# Replacements in a nanobody against a PepSY domain-containing protein

The target was a PepSY domain-containing protein from Eubacteriales.

Target sequence: MEEFFKAIEDKIRAAGYQGPLDGEALYDEICDEIEDKENGSYLFLSKKDNGDIFEYKVDVMDEEFNLSYVHITAGDGVFHADFDQ

Starting nanobody, numbered sequentially along the chain: QVQLVETGGGLVQPGGSLRLSCTASGFTIRFANMNWVRQAPGKGLEWLSGIGSILDFPYYADSVKGRFTISRDNAKNTLYLQMNSLQPDDTAVYFCAKTRPRHPGPGDIDALDIWGQGTQVTVSS

Modelled complex:
Amino acid sequence: MEEFFKAIEDKIRAAGYQGPLDGEALYDEICDEIEDKENGSYLFLSKKDNGDIFEYKVDVMDEEFNLSYVHITAGDGVFHADFDQ
Amino acid sequence: QVQLVETGGGLVQPGGSLRLSCTASGFTIRFANMNWVRQAPGKGLEWLSGIGSILDFPYYADSVKGRFTISRDNAKNTLYLQMNSLQPDDTAVYFCAKTRPRHPGPGDIDALDIWGQGTQVTVSS
């Protein structure tokens, strides 16, 4: 499980984002956002304490989900991590 | 109806190879954390390998790392386990299993909610 969260963080770091990052907190936030959602595609925005804005593209199917991308708008740049394979 | 069906087991000589298949119906494996688990005669369950719902990242137990390869074909809704360099102590019933929704990643036997019937692998001269 630690390796699962780290893989998420590593993907976002590889996109160039150097701000605060917690893969478990990110995963938990997505799970909370989709708790009552039907099957479909969703876009969630999360404004972090430092003002960075995370945009998650999530596909929900049968209570599971796929993370398509994380897009981050920060004061020093814009970063895009593509999770689709 | 949610179902997992394993195929590809059988009798193989030591040093041989087998490829197990696990076909899912009633759910899409692309969205799931998927696992391979085995149970040797008279033993408990042993988690072997998993593939993550995010990044399609493979995970392996130390006992099989380097010999076994997990993969999936999302178009066929099928999970695979390629097993090389098989030895007699690899003899077991092999199960594929799905991690329950929203549990983070594969690898936790207590989190597996859908199991196949298992396929017997016997490694013997």
């Amino acid at each position: 499980m630690e390796e699962f969260f780290k893989a998420i963080e590593d993907k976002i770091r590889a996109a160039g984002y150097q701000g605060p990052l917690d893969g478990e907190a990110l995963y938990d936030e997505i799970c909370d956002e989709i708790e009552d959602k039907e099957n479909g595609s969703y876009l969630f925005l999360s404004k972090k304490d430092n003002g960075d804005i995370f945009e998650y593209k999530v596909d929900v199917m049968d209570e599971e989900f796929n993370l398509s991308y994380v897009h981050i708008t920060a004061g020093d740049g814009v970063f895009h991590a593509d999770f689709d394979q | 109806q949610v179902q997992l069906v394993e195929t590809g087991g059988g009798l193989v000589q030591p040093g041989g190879s087998l490829r197990l298949s696990c076909t899912a119906s009633g759910f899409t494996i692309r969205f799931a954390n998927m696992n391979w688990v085995r149970q040797a005669p008279g033993k408990g369950l042993e988690w072997l390998s998993g593939i993550g719902s995010i990044l399609d990242f493979p995970y392996y137990a130390d006992s099989v790392k380097g010999r076994f390869t997990i993969s999936r074909d999302n178009a066929k809704n099928t999970l695979y386990l390629q097993m090389n360099s098989l030895q007699p102590d690899d003899t077991a019933v092999y199960f594929c299993a799905k991690t329950r929704p929203r549990h983070p990643g594969p690898g936790d036997i207590d989190a597996l909610d859908i199991w196949g019937q298992g396929t017997q692998v016997t490694v013997s001269s």

Every structure and binding effect described here was computed rather than measured.

## Glycine 26 to alanine

Replacing glycine 26 with alanine in the binder's CDR1 gave essentially no change in predicted affinity. Neither residue made lasting contact with the target, so the added methyl group probably had nothing to engage. The starting design remained the current lead.

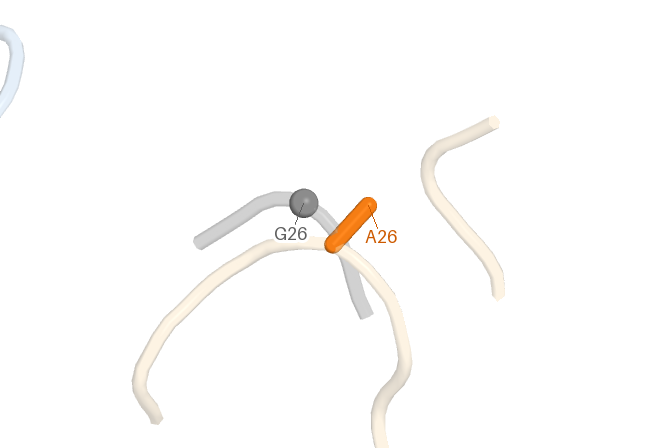
Glycine 26 to alanine, with the old residue gray and the new orange; target residues, blue elsewhere, are too distant to appear. Dashes in these pictures mark polar contacts in a single prediction; the description keeps to bonds found in a majority of the models.

## Glycine 52 to isoleucine

The predicted affinity conferred by glycine 52 to isoleucine, in CDR2, exceeded that of the current lead. Glycine had made no lasting contact, whereas isoleucine rested against target Met1 and Phe4, plausibly filling a hydrophobic gap. Neighbouring contacts shifted too, and binder Ser53 gained a hydrogen bond to the backbone of target Phe65. Ile52 was carried forward.

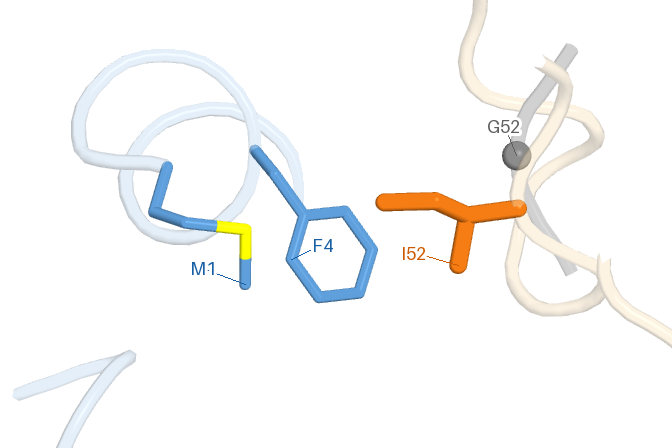
Glycine 52 to isoleucine, with target Met1 and Phe4.

## Aspartate 56 to asparagine

Changing aspartate 56 to asparagine in CDR2 kept modelled affinity about the same. Both side chains only grazed target Gln85, suggesting that the negative charge contributed little. The current lead stood.

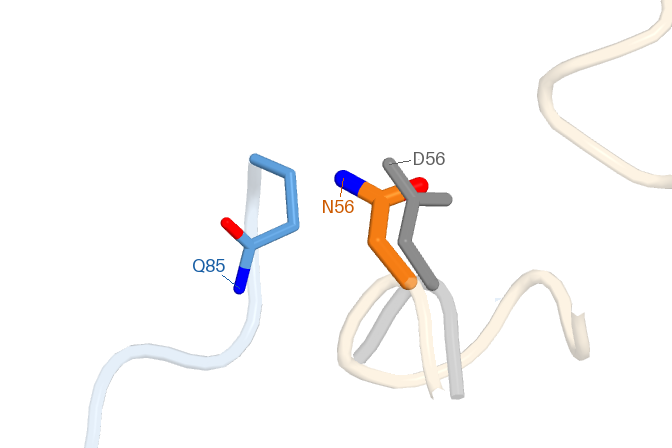
Aspartate 56 to asparagine, with target Gln85.

## Proline 106 to glycine

The proline 106 to glycine variant, in CDR3, was predicted to leave the nanobody better able to bind. Proline had lain against target Met1, which glycine only brushed, and binder Tyr59 lost contact with target Phe4. These losses did not explain the gain, although a more flexible backbone may have helped the loop settle. Gly106 was kept.

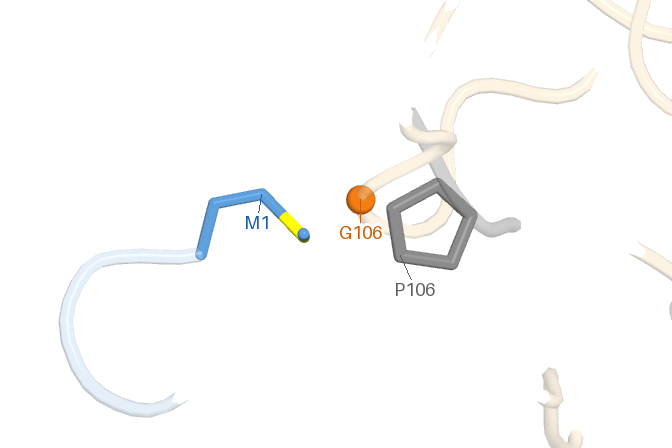
Proline 106 to glycine, with target Met1.

## Histidine 103 to arginine and glycine 106 to proline

Histidine 103 to arginine with glycine 106 to proline, both in CDR3, led to a predicted affinity loss. Arginine, like histidine, only skimmed target Tyr27, while proline regained its contact with target Met1. Undoing the previous improvement was a likely cause, but arginine's own effect was not isolated. Neither replacement was kept.

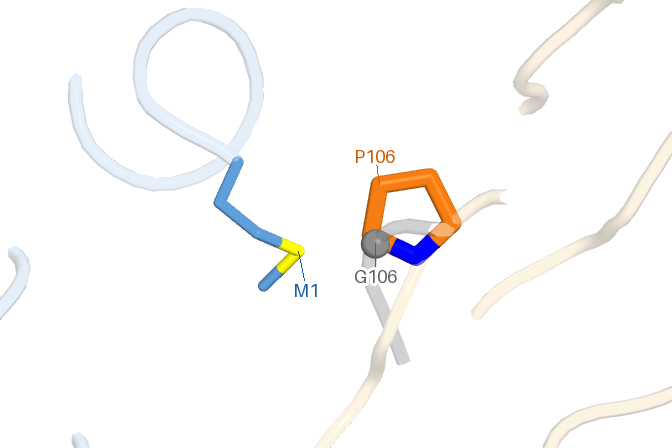
Glycine 106 to proline, with target Met1.

## Phenylalanine 31 to arginine

Modelled against the target, phenylalanine 31 to arginine in CDR1 showed a loss in affinity. The ring had spread across target Asp59, Met61, Glu64, Phe65 and Asn66, all in strands. Arginine gave up Asp59 and Asn66 and formed no salt bridge, suggesting that this patch, although acidic, favored a flat ring over a positive charge. Phe31 stayed.

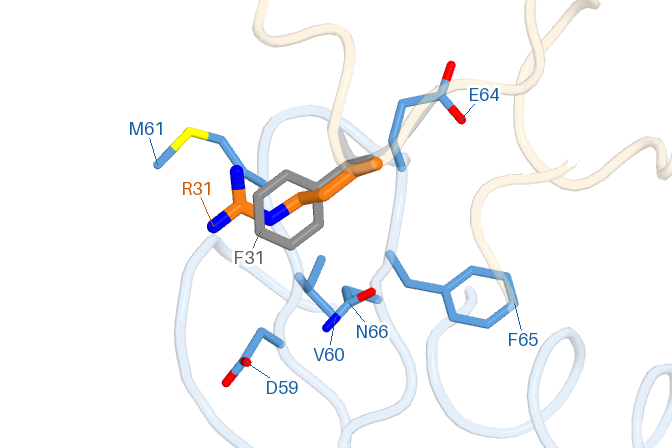
Phenylalanine 31 to arginine, with target Asp59, Val60, Met61, Glu64, Phe65 and Asn66.

## Leucine 55 to glycine

The computed affinity with leucine 55 to glycine, in CDR2, trailed far behind that of the current lead. Leucine had nestled between the target's helical Ala7, Ile8 and Lys11 and its loop residue Phe83. Glycine kept only a faint contact with Phe83, probably leaving a largely hydrophobic space empty. Leu55 was retained.

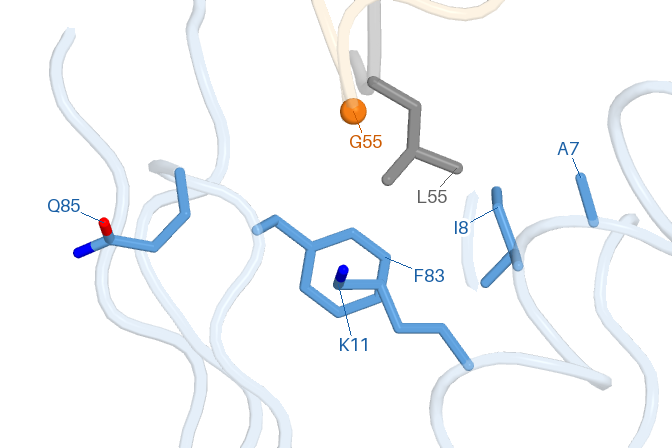
Leucine 55 to glycine, with target Ala7, Ile8, Lys11, Phe83 and Gln85.

## Glycine 26 to lysine and serine 53 to arginine

Together, glycine 26 to lysine in CDR1 and serine 53 to arginine in CDR2 sharply lowered predicted affinity. Position 26 still had no stable partner. Arg53 kept the hydrogen bond to target Phe65, leaned on that residue and added a salt bridge to target Glu64, but binder Phe31, Tyr59 and Arg102 each lost packing. The larger side chain may have crowded the interface, though lysine could also have contributed. Both were discarded.

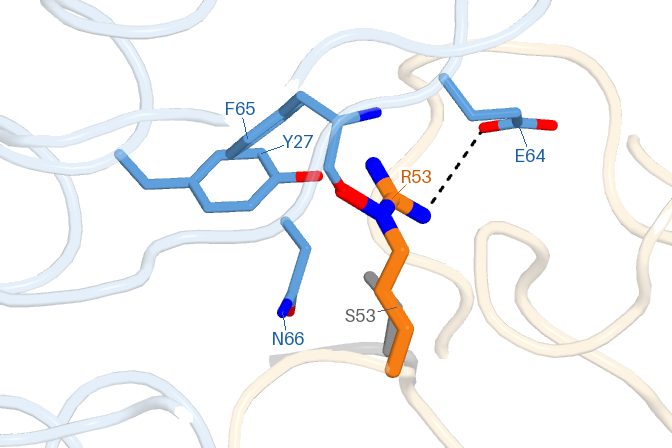
Serine 53 to arginine, with target Tyr27, Glu64, Phe65 and Asn66.

## Aspartate 56 to arginine

The aspartate 56 to arginine variant was expected to leave the nanobody less able to bind. The faint contact with target Gln85 vanished, and binder Arg102 parted from target Glu35. Since neutral asparagine had been tolerated, added bulk or positive charge seemed a likelier cause than removal of the acid. The current lead was unchanged.

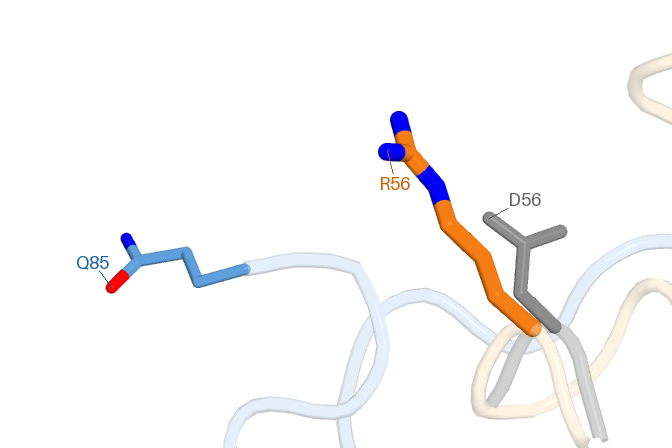
Aspartate 56 to arginine, with target Gln85.

## Phenylalanine 31 to alanine

Phenylalanine 31 to alanine resulted in a predicted affinity loss. Like arginine, alanine reached target Met61, Glu64 and Phe65 but missed Asp59 and Asn66. That two such different side chains gave up the same contacts pointed to the value of the ring's broad face. Phe31 again stayed.

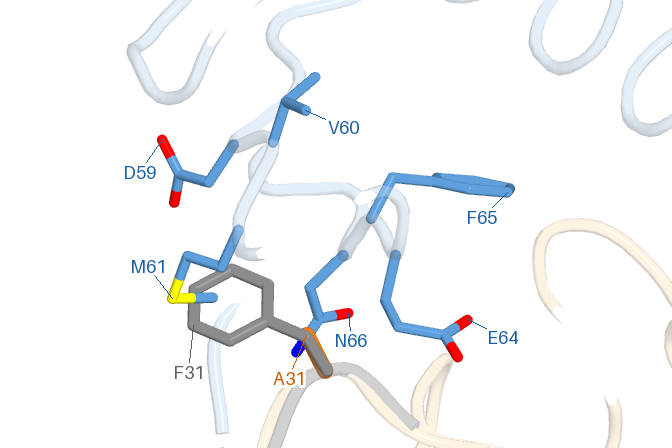
Phenylalanine 31 to alanine, with target Asp59, Val60, Met61, Glu64, Phe65 and Asn66.

## Arginine 30 to serine and aspartate 56 to asparagine

Modelled against the target, arginine 30 to serine in CDR1 with aspartate 56 to asparagine in CDR2 showed a gain in affinity. In the current lead, Arg30 had only grazed target Asp84, whereas Ser30 hydrogen-bonded through its backbone to target Asn66. Asn56 still brushed target Gln85, and binder Arg102 gained contact with target Phe65. Asn56 alone had made little difference in an earlier lead, so serine was the likelier contributor. Both were carried forward.

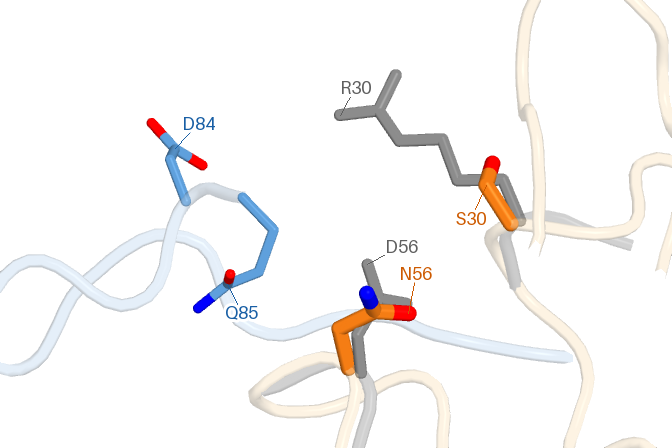
Arginine 30 to serine and aspartate 56 to asparagine, with target Asp84 and Gln85.

## Phenylalanine 27 to glutamate

The predicted affinity conferred by phenylalanine 27 to glutamate, in CDR1, fell below that of the current lead. Phenylalanine had scarcely reached target Asp62, but glutamate pressed against it, bringing like charges together. Repulsion may have shifted the loop, since binder Ser30 lost its hydrogen bond to target Asn66. Phe27 was retained.

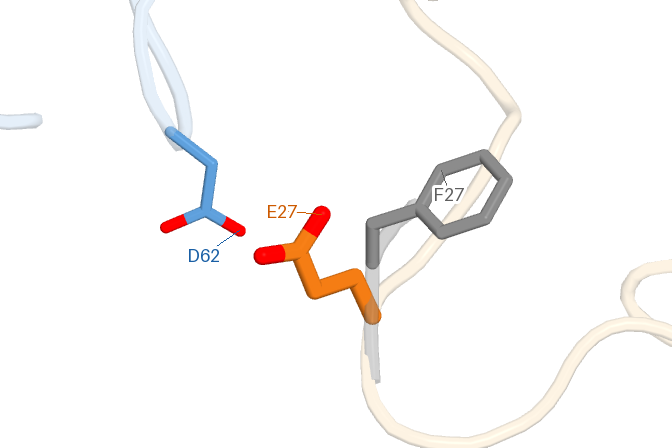
Phenylalanine 27 to glutamate, with target Asp62.

## Phenylalanine 31 to tyrosine and alanine 32 to leucine

Combining phenylalanine 31 to tyrosine with alanine 32 to leucine in CDR1 greatly lowered computed affinity. Tyrosine kept the ring's contacts except for target Val60, and leucine sat against target Glu64 as alanine had. However, binder Ser30 and Ser53 lost their hydrogen bonds to the target. Extra bulk may have disturbed the fit along the strand, though neither replacement could be blamed alone. Both were dropped.

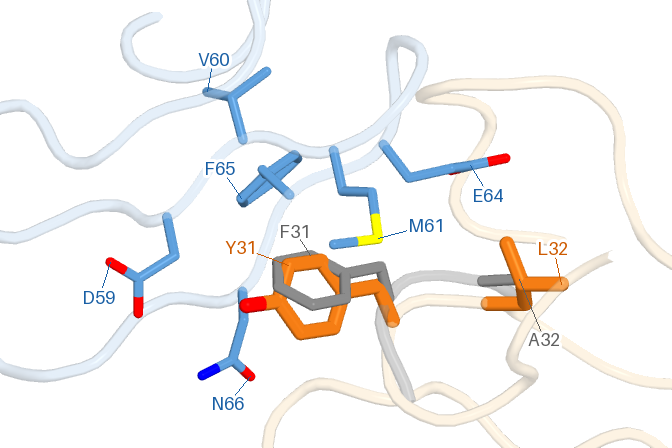
Phenylalanine 31 to tyrosine and alanine 32 to leucine, with target Asp59, Val60, Met61, Glu64, Phe65 and Asn66.

## Isoleucine 52 to threonine and glycine 105 to lysine

The variant pairing isoleucine 52 to threonine in CDR2 with glycine 105 to lysine in CDR3 was predicted to bind less well. Smaller, more polar threonine held target Phe4 but let go of Met1, which lysine, like glycine, only skimmed. Reduced hydrophobic contact would fit the earlier gain from Ile52, but the effects were not separated. Neither replacement was adopted.

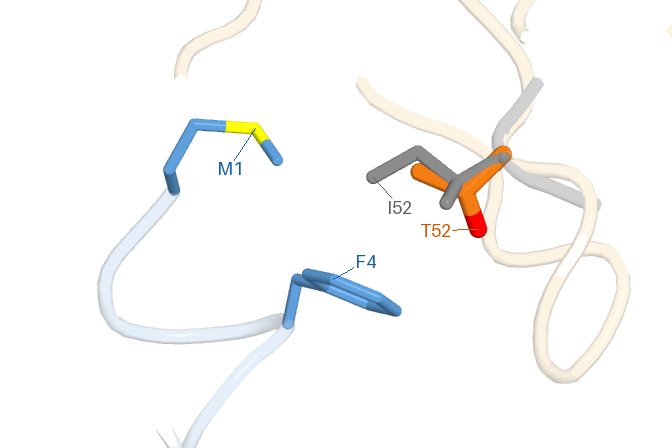
Isoleucine 52 to threonine, with target Met1 and Phe4.

## Threonine 28 to isoleucine and leucine 55 to tyrosine

Threonine 28 to isoleucine in CDR1 with leucine 55 to tyrosine in CDR2 led to a large predicted affinity loss. Ile28 made firmer contact with target Met61. Tyr55 kept target Lys11 and Phe83 and gained a backbone hydrogen bond to Gln85, but lost Ala7 and Ile8. Glycine had lost those too, suggesting that leucine's fit against the helix mattered, although Ile28 was never tested alone. The current lead stood.

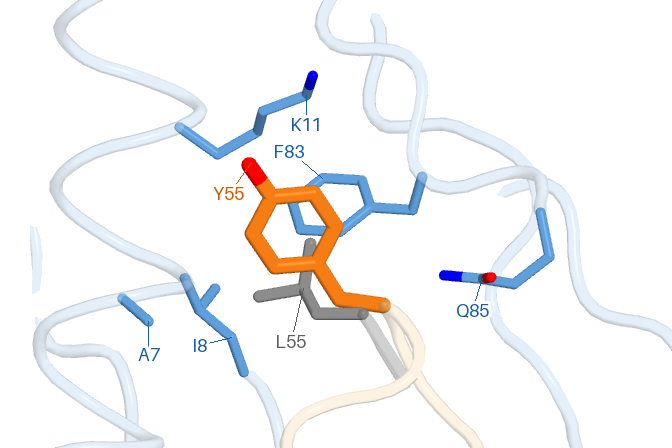
Leucine 55 to tyrosine, with target Ala7, Ile8, Lys11, Phe83 and Gln85.

## Histidine 103 to tyrosine

Modelled against the target, histidine 103 to tyrosine in CDR3 showed no appreciable change in affinity. Either ring merely brushed target Tyr27, suggesting a peripheral position. New contacts elsewhere, including a hydrogen bond from the backbone of binder Arg102 to target Glu64, brought no evident benefit. His103 stayed.

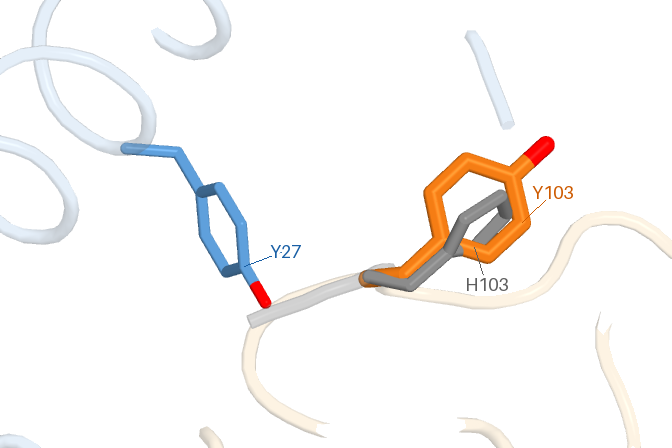
Histidine 103 to tyrosine, with target Tyr27.

## Alanine 32 to tyrosine

The predicted affinity with alanine 32 to tyrosine, in CDR1, trailed that of the current lead. Tyrosine kept alanine's contact with target Glu64 and added hydrogen bonds to the backbone of target Met61 and Asp62. Meanwhile, binder Phe31 and Ile54 parted from target Glu64 and Leu67, respectively, and binder Ser53 lost its hydrogen bond. Making room for the ring apparently cost more than its bonds returned, and Ala32 was retained.

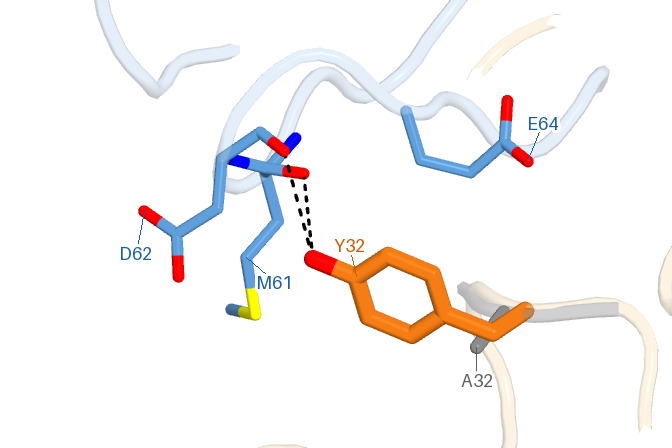
Alanine 32 to tyrosine, with target Met61, Asp62 and Glu64.

## The resulting design and what the target favored

The best design combined arginine 30 to serine, glycine 52 to isoleucine, aspartate 56 to asparagine and proline 106 to glycine. It was predicted to bind far better than the starting nanobody, with a confidently modelled interface.

Final sequence: QVQLVETGGGLVQPGGSLRLSCTASGFTISFANMNWVRQAPGKGLEWLSGIISILNFPYYADSVKGRFTISRDNAKNTLYLQMNSLQPDDTAVYFCAKTRPRHPGGGDIDALDIWGQGTQVTVSS

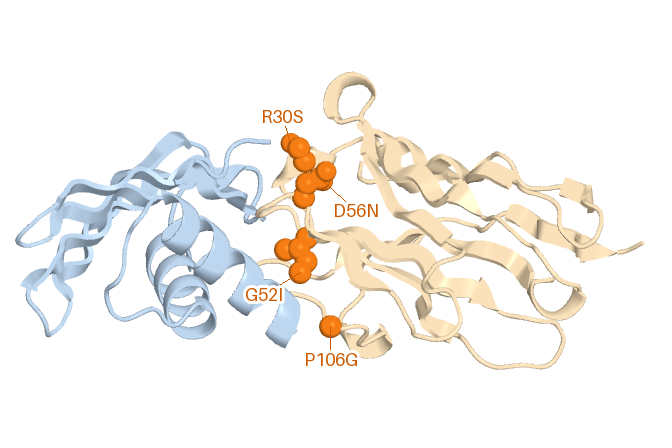
The whole final complex, with the target pale blue, the binder pale orange and side chains that differ from the start as orange spheres.

The predictions favored a hydrophobic CDR2, with binder Ile52 against target Met1 and Phe4, and binder Leu55 between the target's first helix and Phe83. Along the target's strands they favored phenylalanine at binder position 31 and small residues at 30, 32 and 53, preserving hydrogen bonds to target Asn66 and Phe65. They also preferred glycine to proline at binder position 106.

Other modelled contacts were never tested by replacement. Binder Ile54 lay among target aromatic residues, binder Lys98 formed a salt bridge with target Glu64, and binder Arg102 stretched along target Cys31, Ile34 and Glu35.

The predictions disfavored stripping the binder's side chains at 31 or 55, placing an acid beside target Asp62, and putting arginine at binder position 31 or 56. Variants with extra bulk at 32, 53 or 55 also fared worse, although only position 32 was enlarged on its own. Their new hydrogen bonds or salt bridges did not appear to compensate for disturbing the existing fit.